# A nanobody against a SUKH-1 protein, mutation by mutation

A tryptophan, with its broad indole ring, marked the site on this target, an SMI1/KNR4 family (SUKH-1) protein from Chitinophagaceae. It lay on a strand, with other aromatic side chains on the surrounding strands and helices. The binder was a 126-residue nanobody. The structures and binding effects described here were all estimated by computation, and only experiments could confirm them.

Target sequence: MDKLSQIEWEDKILLPQIYKDFYRRCSRSIPAGLVGTDLRNYYPDLNKGAIELLEDDGAEIFLDSNDFVFMMHQGYMFWYFKADGNPDPIVFGYHENRLEPDNMGCFSNFIKEFL

Starting nanobody: QVQLVESGGGLVQAGDSLRLSCAASGRTSSLKAMAWFRQAPGKEREFVAAIILPAGIAYYADSVRGRFTISKDNAKNTVNLRMNSLKSEDTAIYYCAASTELNGDGIRNEEFYDYWGQGTQVTVSS

The two are predicted to dock like this:
């Protein structure tokens, strides 16, 4: 079972094809804008880190079982989308002490800006 | 060619907050990163914070992490530095810088940045 299928099985989610393509692209080389940023390629469970940050901030944001954290930066930023069958989901970003997420637009547009 | 203009500096008391802005003009579509550096009297200029413009990924010096926040205003070609819980040690001239290169490893180095503003003074009194 490859790493993407293992994630879907363990987390009980279906990942959009556009995210799977991004994952495979990043396995070949990390885009320059993402150097220093944790990706699922090398950090298979980012949701735990995101939940810990939210708890440390006292944020009233709840990540449920469909929220998939795909990027985390140095413990103070993370990005997620809802894995609910949408083929091009909205990306939400969170920065420490913001106490609310920011809408970053759809995944296809989000990744295009740094690729 | 890109021009950077800082604003928002001033005199504040320790514990206060202040927001610096950096407005970019000219060929701004080529910019990939923007940063703040500062220089206190008698000291070398030091890195404060940077932001990767495509995704908004932020980097901070250890001395300001948790107190300062760098952000981009998407409606304008501006980058902001929100400085909370200011200390007398934050007193410095703050410089905005920008680069046409995208490199998270080099983002803390002055040599990475091609364009610089003239600076804005921040003075924090006790």
């Amino acid at each position: 079972m490859d790493k993407l299928s293992q994630i879907e099985w363990e987390d009980k989610i279906l990942l959009p094809q556009i995210y799977k393509d991004f994952y495979r692209r990043c396995s070949r080389s990390i885009p320059a804008g993402l150097v220093g940023t944790d990706l699922r390629n090398y950090y298979p469970d980012l949701n735990k880190g995101a939940i810990e940050l939210l708890e440390d901030d006292g944020a009233e944001i709840f990540l449920d079982s469909n929220d998939f954290v795909f990027m985390m930066h140095q413990g103070y930023m993370f990005w997620y989308f809802k894995a609910d069958g949408n083929p091009d989901p909205i990306v939400f970003g969170y920065h420490e002490n913001r106490l609310e997420p920011d809408n970053m637009g759809c995944f296809s547009n989000f990744i295009k800006e740094f690729l | 060619q890109v021009q950077l203009v800082e604003s928002g500096g001033g005199l504040v008391q320790a514990g206060d907050s202040l927001r610096l802005s950096c407005a970019a003009s000219g060929r701004t579509s080529s910019l990939k990163a923007m940063a703040w550096f500062r220089q206190a009297p008698g000291k070398e200029r030091e890195f404060v914070a940077a932001i990767i413009l495509p995704a908004g990924i932020a980097y901070y010096a250890d001395s300001v992490r948790g107190r300062f926040t760098i952000s981009k205003d998407n409606a304008k070609n501006t980058v902001n530095l929100r400085m909370n819980s200011l200390k007398s040690e934050d007193t410095a001239i703050y410089y905005c810088a920008a680069s046409t290169e995208l490199n998270g490893d080099g983002i803390r180095n002055e040599e990475f940045y091609d364009y610089w503003g003239q600076g804005t003074q921040v003075t924090v009194s006790s």

Residues are numbered sequentially along each chain, without an antibody numbering scheme. At the start, the nanobody's CDR2 supplied much of the interface. Its P54 and A55 lay against a target helix bearing F110, E113 and F114, while I57 rested on the target's H73 and the tryptophan, W79. The backbone of binder A58 hydrogen-bonded to target H73 and Y76. Framework residues Y60 and R65 reached the target's Y76, H95 and E96, and L102 in CDR3 covered the target's A32 and G33.

Each step mutated the baseline, meaning the best design up to that point, and was compared with it.

## Step 1: R108Y

The R108Y mutation was predicted to boost affinity for the target. In CDR3, the arginine had only grazed target Q74, and the tyrosine did the same. Elsewhere, binder I57 gained contact with target F114. Replacing a flexible, charged side chain with an aromatic one may have helped settle the loops, but the local contacts offered little explanation. This design became the baseline.

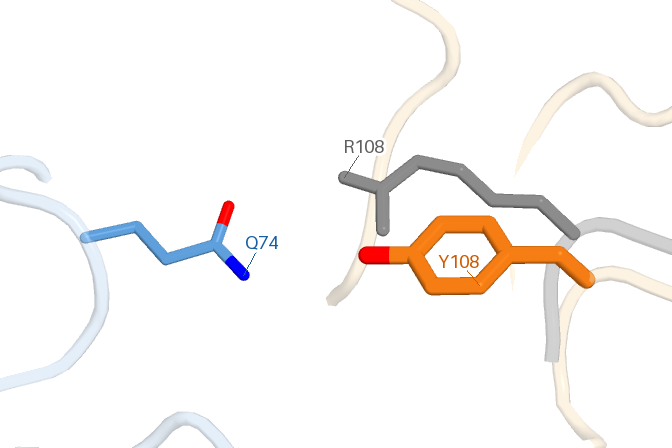
R108Y beside target Q74, with the old side chain in gray, the new one in orange and the target in blue. Dashes in these pictures mark polar contacts in a single prediction; the text goes by what most predictions agree on, which may be fewer bonds.

## Step 2: P54S/I57L

P54S/I57L greatly weakened predicted binding. Both CDR2 positions kept their partners: residue 54 still met target E113, and residue 57 still met H73, W79 and F114. Binder I52 even added contact with target G33, so the contacts did not account for the loss. Serine is more flexible and polar than proline, and leucine branches farther from the backbone than isoleucine. Either change could have spoiled the fit, and neither was kept.

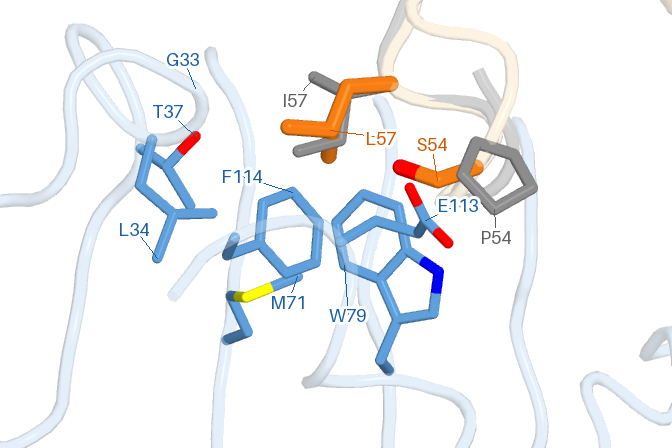
P54S/I57L among target residues including W79, E113 and F114.

## Step 3: P54K/D105M

For P54K/D105M, the predicted outcome was a loss of affinity. The lysine lay against target E113, as the proline had, without forming a salt bridge. In CDR3, the methionine packed against target V35, which the aspartate had only brushed. Binder I52 and Y59 also gained contacts with target G33. These additions brought no net benefit, and the cost could not be assigned to either mutation. The baseline stood.

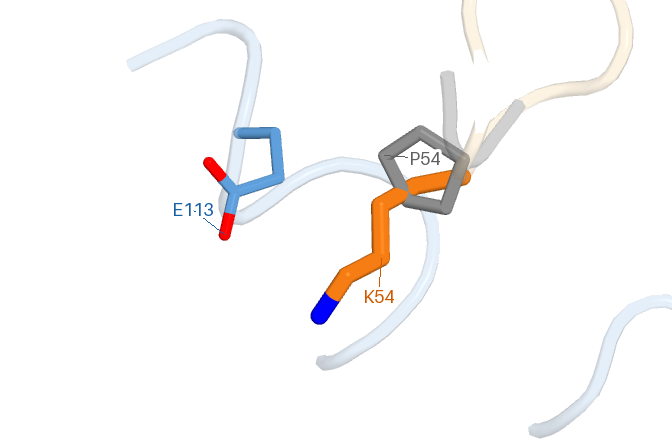
P54K next to target E113.

## Step 4: L53W

The L53W mutation had little effect on predicted affinity. Neither side chain at this CDR2 position made lasting contact with the target, which probably explained why so much extra bulk was tolerated. Nearby, binder I52 picked up target G33 while binder I57 lost target F114. The tryptophan was not carried forward.

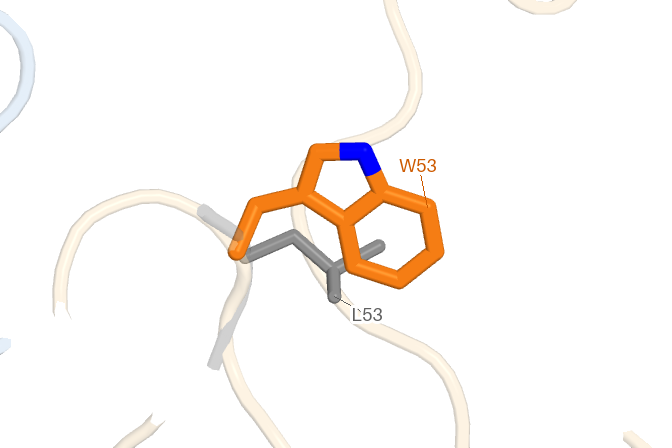
L53W, with no target residue near enough to be drawn.

## Step 5: I57L/L102P

I57L/L102P sharply weakened binding in the prediction. Leucine 57 retained the isoleucine's partners and added target L34. Proline 102, however, only skimmed target A32, where the leucine had covered both A32 and G33, and binder A55 lost target F110. Proline's short reach and constrained backbone offered a plausible cause. Yet I57L had now appeared in two large predicted losses, so it was also suspect, though never tested alone. Both mutations were dropped.

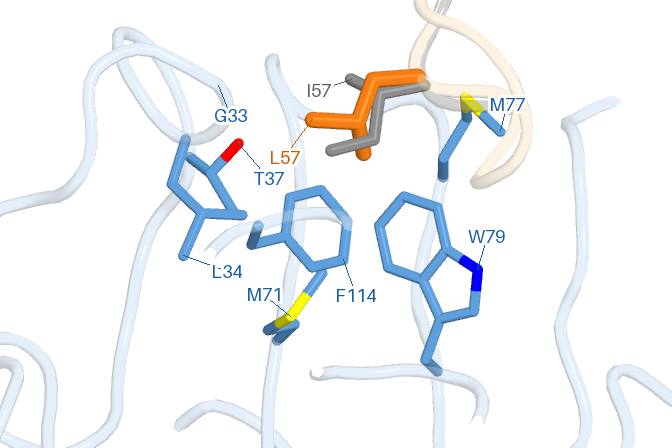
I57L surrounded by target residues including L34, M77, W79 and F114.

## Step 6: A55G/L102M

With A55G/L102M came a large predicted gain of affinity. Alanine 55 had packed against target F110 and F114, whereas the glycine made a backbone hydrogen bond to W79. Removing the methyl group may have let CDR2 sit closer.

In CDR3, methionine 102 gave up the leucine's packing on target A32 but kept G33, formed a backbone-to-backbone hydrogen bond with it, and reached F114. A long, unbranched side chain is well suited to lying against an aromatic ring. Binder P54 also came into contact with F114. The shares of the two mutations could not be separated here, and both entered the baseline.

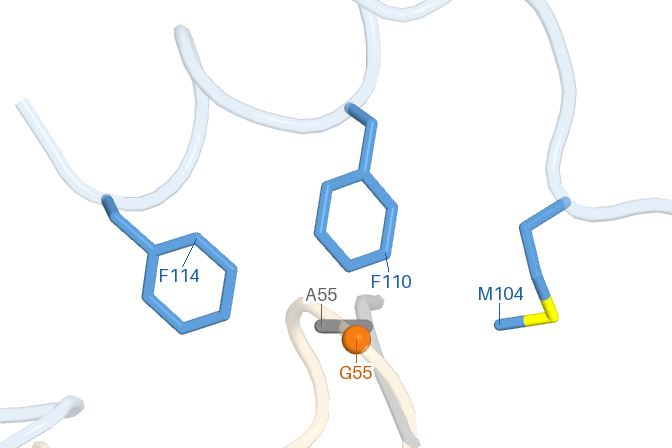
A55G near target M104, F110 and F114.

## Step 7: L53W/P54A

The L53W/P54A pair left predicted affinity about where it was. The tryptophan just brushed target E113, and the alanine kept the proline's packing against both E113 and F114. Binder Y59 lost its hydrogen bond to the backbone of target V35. A small nonpolar side chain thus seemed sufficient at position 54, even without proline's ring. The baseline was retained.

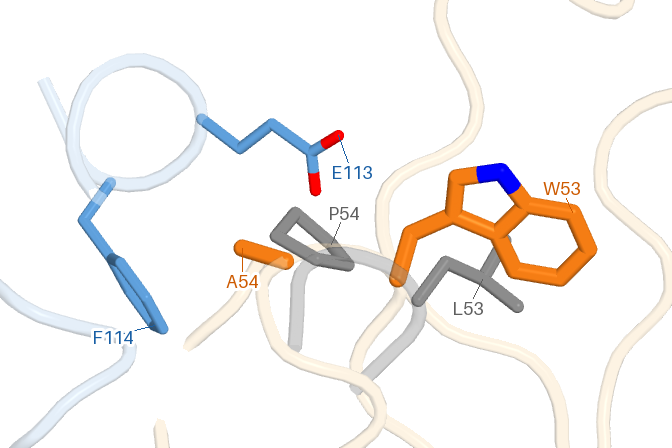
L53W/P54A alongside target E113 and F114.

## Step 8: G55W/A58E

G55W/A58E severely weakened predicted binding. No reliable bound arrangement emerged, so the new contacts could not be interpreted. In the baseline, both CDR2 residues had bonded through their backbones, G55 to target W79 and A58 to target H73 and Y76. Such bonds need a close approach, which a bulky indole or a charged glutamate might have prevented. The pair was discarded.

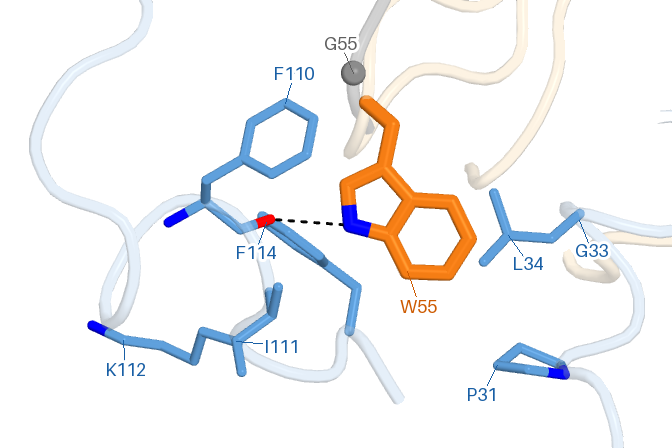
G55W with target residues including G33, L34, F110 and F114.

## Step 9: I52L

For I52L, the prediction was essentially no change in affinity. The isoleucine in CDR2 had lightly touched target G33 and F114, while the leucine settled against G33 alone. Binder Y108 gained a hydrogen bond to target Q74, and binder Y59 lost its bond to the backbone of target V35. These small shifts may have cancelled out, and the baseline stayed as it was.

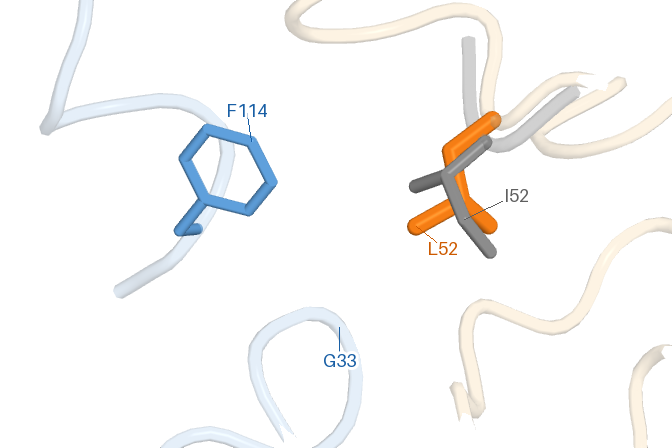
I52L near target G33 and F114.

## Step 10: I52L/P54A/N103D

The I52L/P54A/N103D combination boosted predicted affinity. Leucine 52 again packed against target G33, and alanine 54 preserved contact with E113 and F114. In CDR3, aspartate 103 only grazed target A32, like the asparagine before it. The hydrogen bonds shifted as in step 9, with binder Y108 gaining target Q74 and binder Y59 losing target V35.

N103D was the only mutation not already seen in a neutral step, but its contacts did not explain the gain, and the three may have acted together. All were carried into the baseline.

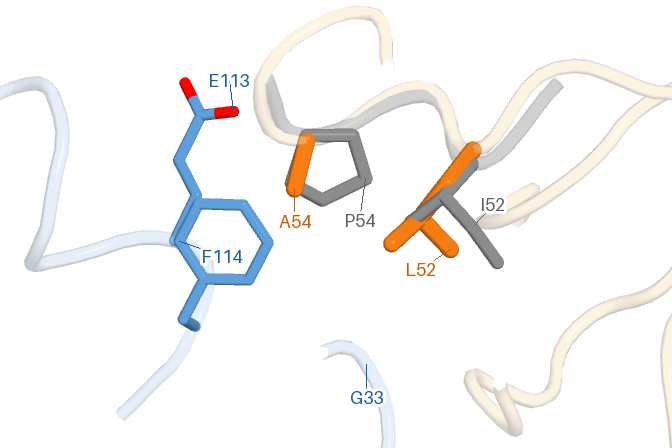
I52L/P54A with target G33, E113 and F114.

## Step 11: A54R

A54R markedly weakened modelled binding. The arginine formed a salt bridge with target E113, but it gave up the alanine's packing against F114, and binder G55 lost its backbone hydrogen bond to target W79. An exposed salt bridge often contributes little because both charges are already well hydrated. Here it apparently could not compensate for disturbing the close fit of CDR2, and the alanine stayed.

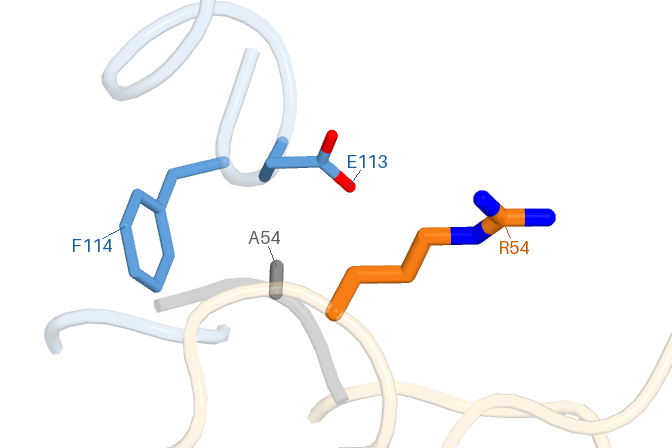
A54R beside target E113 and F114.

## Step 12: G55F

The predicted result of G55F was a large loss of affinity. The new ring packed against target E113 and F114, but the backbone hydrogen bond to W79 disappeared, and binder A54 lost its contact with F114. An aromatic residue might seem a natural partner for this aromatic surface, yet it appeared to wedge the loop away. As a single mutation, it showed directly how sensitive position 55 was. Glycine was retained.

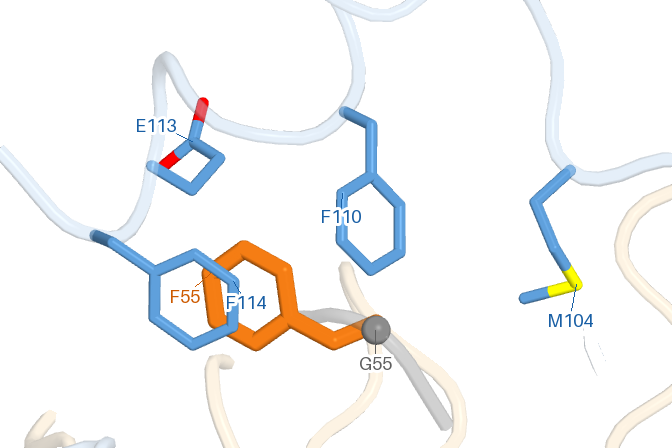
G55F among target M104, F110, E113 and F114.

## Step 13: G55F/D103L

The G55F/D103L pair badly compromised predicted affinity. Phenylalanine 55 again traded the bond to target W79 for packing on E113 and F114, and binder A54 again lost F114. Leucine 103 made no persistent contact, where the aspartate had brushed target A32. Binder M102 gained A32, while binder Y108 lost its bond to target Q74. G55F alone had been enough for a large drop, so the effect of D103L remained unclear. Neither was adopted.

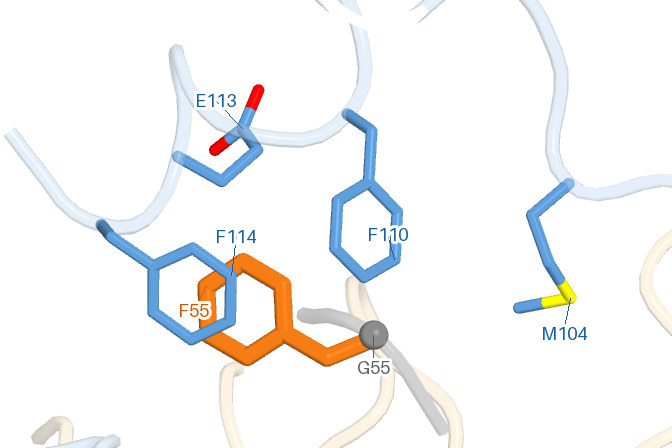
G55F facing target M104, F110, E113 and F114.

## Step 14: A54S

A54S weakened predicted binding. The serine still met target E113 but no longer F114, and the bond from binder G55 to target W79 was lost, as it had been with arginine. A new salt bridge from binder K32 to target E113 and contact between binder I57 and target M71 did not make up the difference. Because serine is small, the result suggested that position 54 was sensitive to polarity as well as bulk. The baseline kept its alanine.

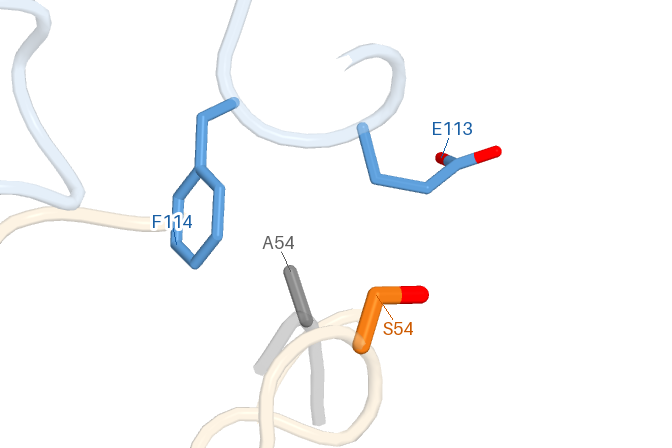
A54S next to target E113 and F114.

## Step 15: D103G/G104T

For D103G/G104T, predicted affinity was about unchanged. Glycine 103 skimmed target A32 much as the aspartate had. At binder position 104, the glycine's backbone hydrogen bond to target A32 gave way to threonine packing on G33 and bonding to the backbone of V35. This stretch of CDR3 seemed to have more than one way of meeting the target, and the aspartate was dispensable in this pairing. The baseline did not change.

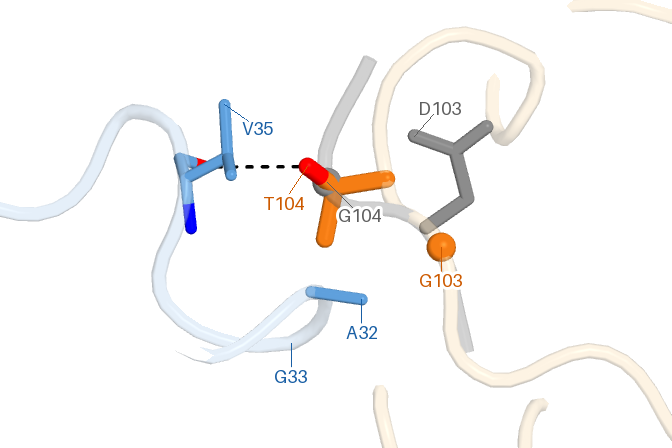
D103G/G104T along target A32, G33 and V35.

## Step 16: G55S/Y108R

The G55S/Y108R pair heavily compromised predicted affinity. Serine 55 lay against target F110 and F114, as the original alanine had, and lacked the bond to W79. Binder A54 lost F114 too. Arginine 108 only grazed target Q74, to which the tyrosine had hydrogen-bonded. Both mutations probably contributed, since one reversed the gain of step 1 and the other suggested that even a small side chain crowded position 55. Neither was kept.

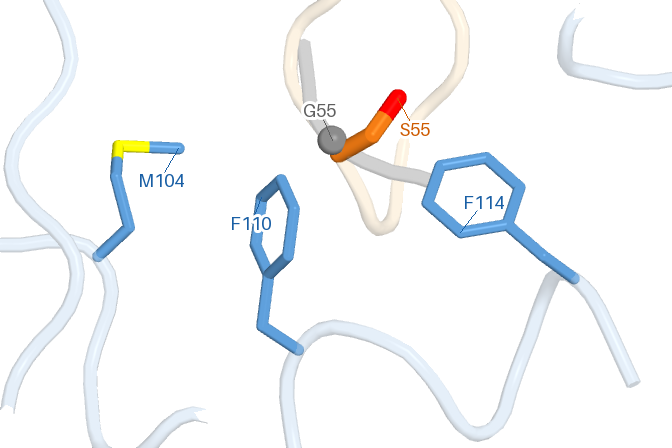
G55S near target M104, F110 and F114.

## Step 17: M102L

M102L weakened computed binding. The leucine kept contact with target G33 but did not reach F114. Both side chains are hydrophobic, so methionine's extra reach and flexibility were the likely difference. This single reversal supported a role for L102M in the gain at step 6, and methionine remained in the baseline.

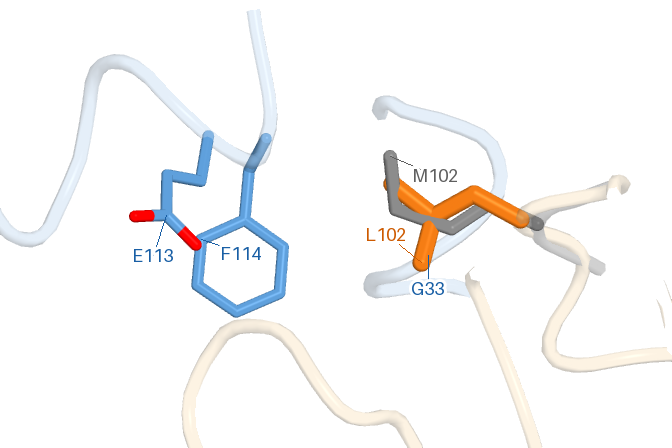
M102L with target G33, E113 and F114.

## Step 18: M102L/D103N

For M102L/D103N, the prediction was a loss of affinity. Leucine 102 again met target G33 without reaching F114, while asparagine 103 brushed target A32 just as the aspartate had. The decline resembled that from M102L alone, leaving no clear separate effect of position 103. Both mutations were set aside.

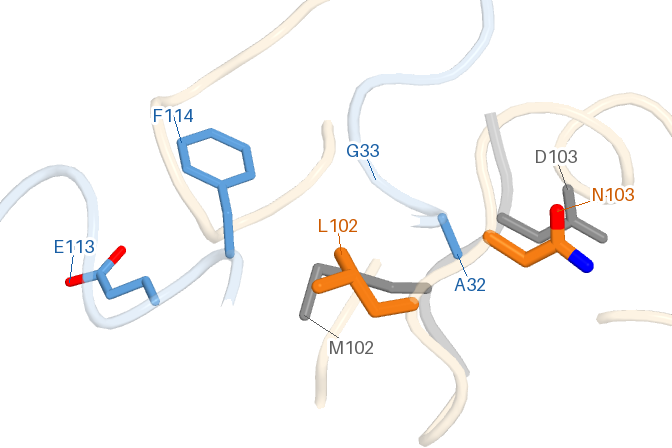
M102L/D103N near target A32, G33, E113 and F114.

## The best design and what the target favored

The best design came from step 10 and carried I52L/P54A/A55G/L102M/N103D/R108Y. It was predicted to bind far better than the starting nanobody, with a confidently modelled interface.

Final nanobody: QVQLVESGGGLVQAGDSLRLSCAASGRTSSLKAMAWFRQAPGKEREFVAAILLAGGIAYYADSVRGRFTISKDNAKNTVNLRMNSLKSEDTAIYYCAASTEMDGDGIYNEEFYDYWGQGTQVTVSS

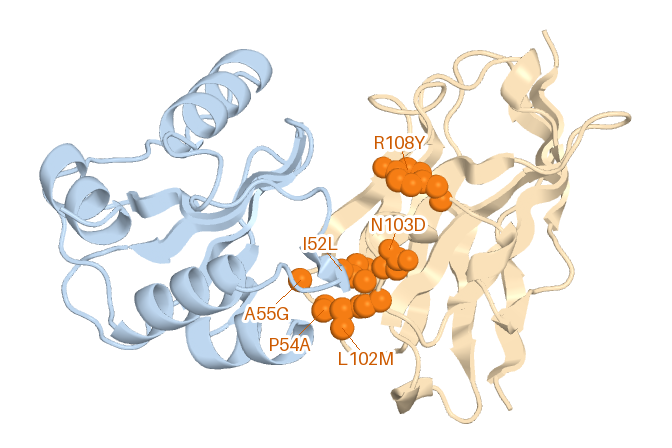
The whole final complex, with the target in pale blue, the binder in pale orange and the side chains that differ from the start as orange spheres.

Above all, the predictions favored a close fit of CDR2 against the target's W79 and F114. That meant glycine at binder position 55, with its backbone bonded to W79, and a compact nonpolar residue, alanine or proline, at 54. Isoleucine was the safer choice at 57, against target H73, W79 and F114. In CDR3, they favored methionine at 102, spanning target G33 and F114, and tyrosine over arginine at 108, beside target Q74.

Binder A58, Y59, Y60 and R65 carried the rest of the interface, meeting target H73, Y76, H95 and E96 through hydrogen bonds, aromatic packing and a salt bridge. They persisted from the start, although none was tested alone. Binder positions 52, 53, 103 and 104 appeared more tolerant.

The predictions argued against any side chain at binder position 55, polar or long charged residues at 54, and a shorter reach at 102. They favored preserving the bond to target W79 and the packing around F114 over adding bulk or a salt bridge to E113.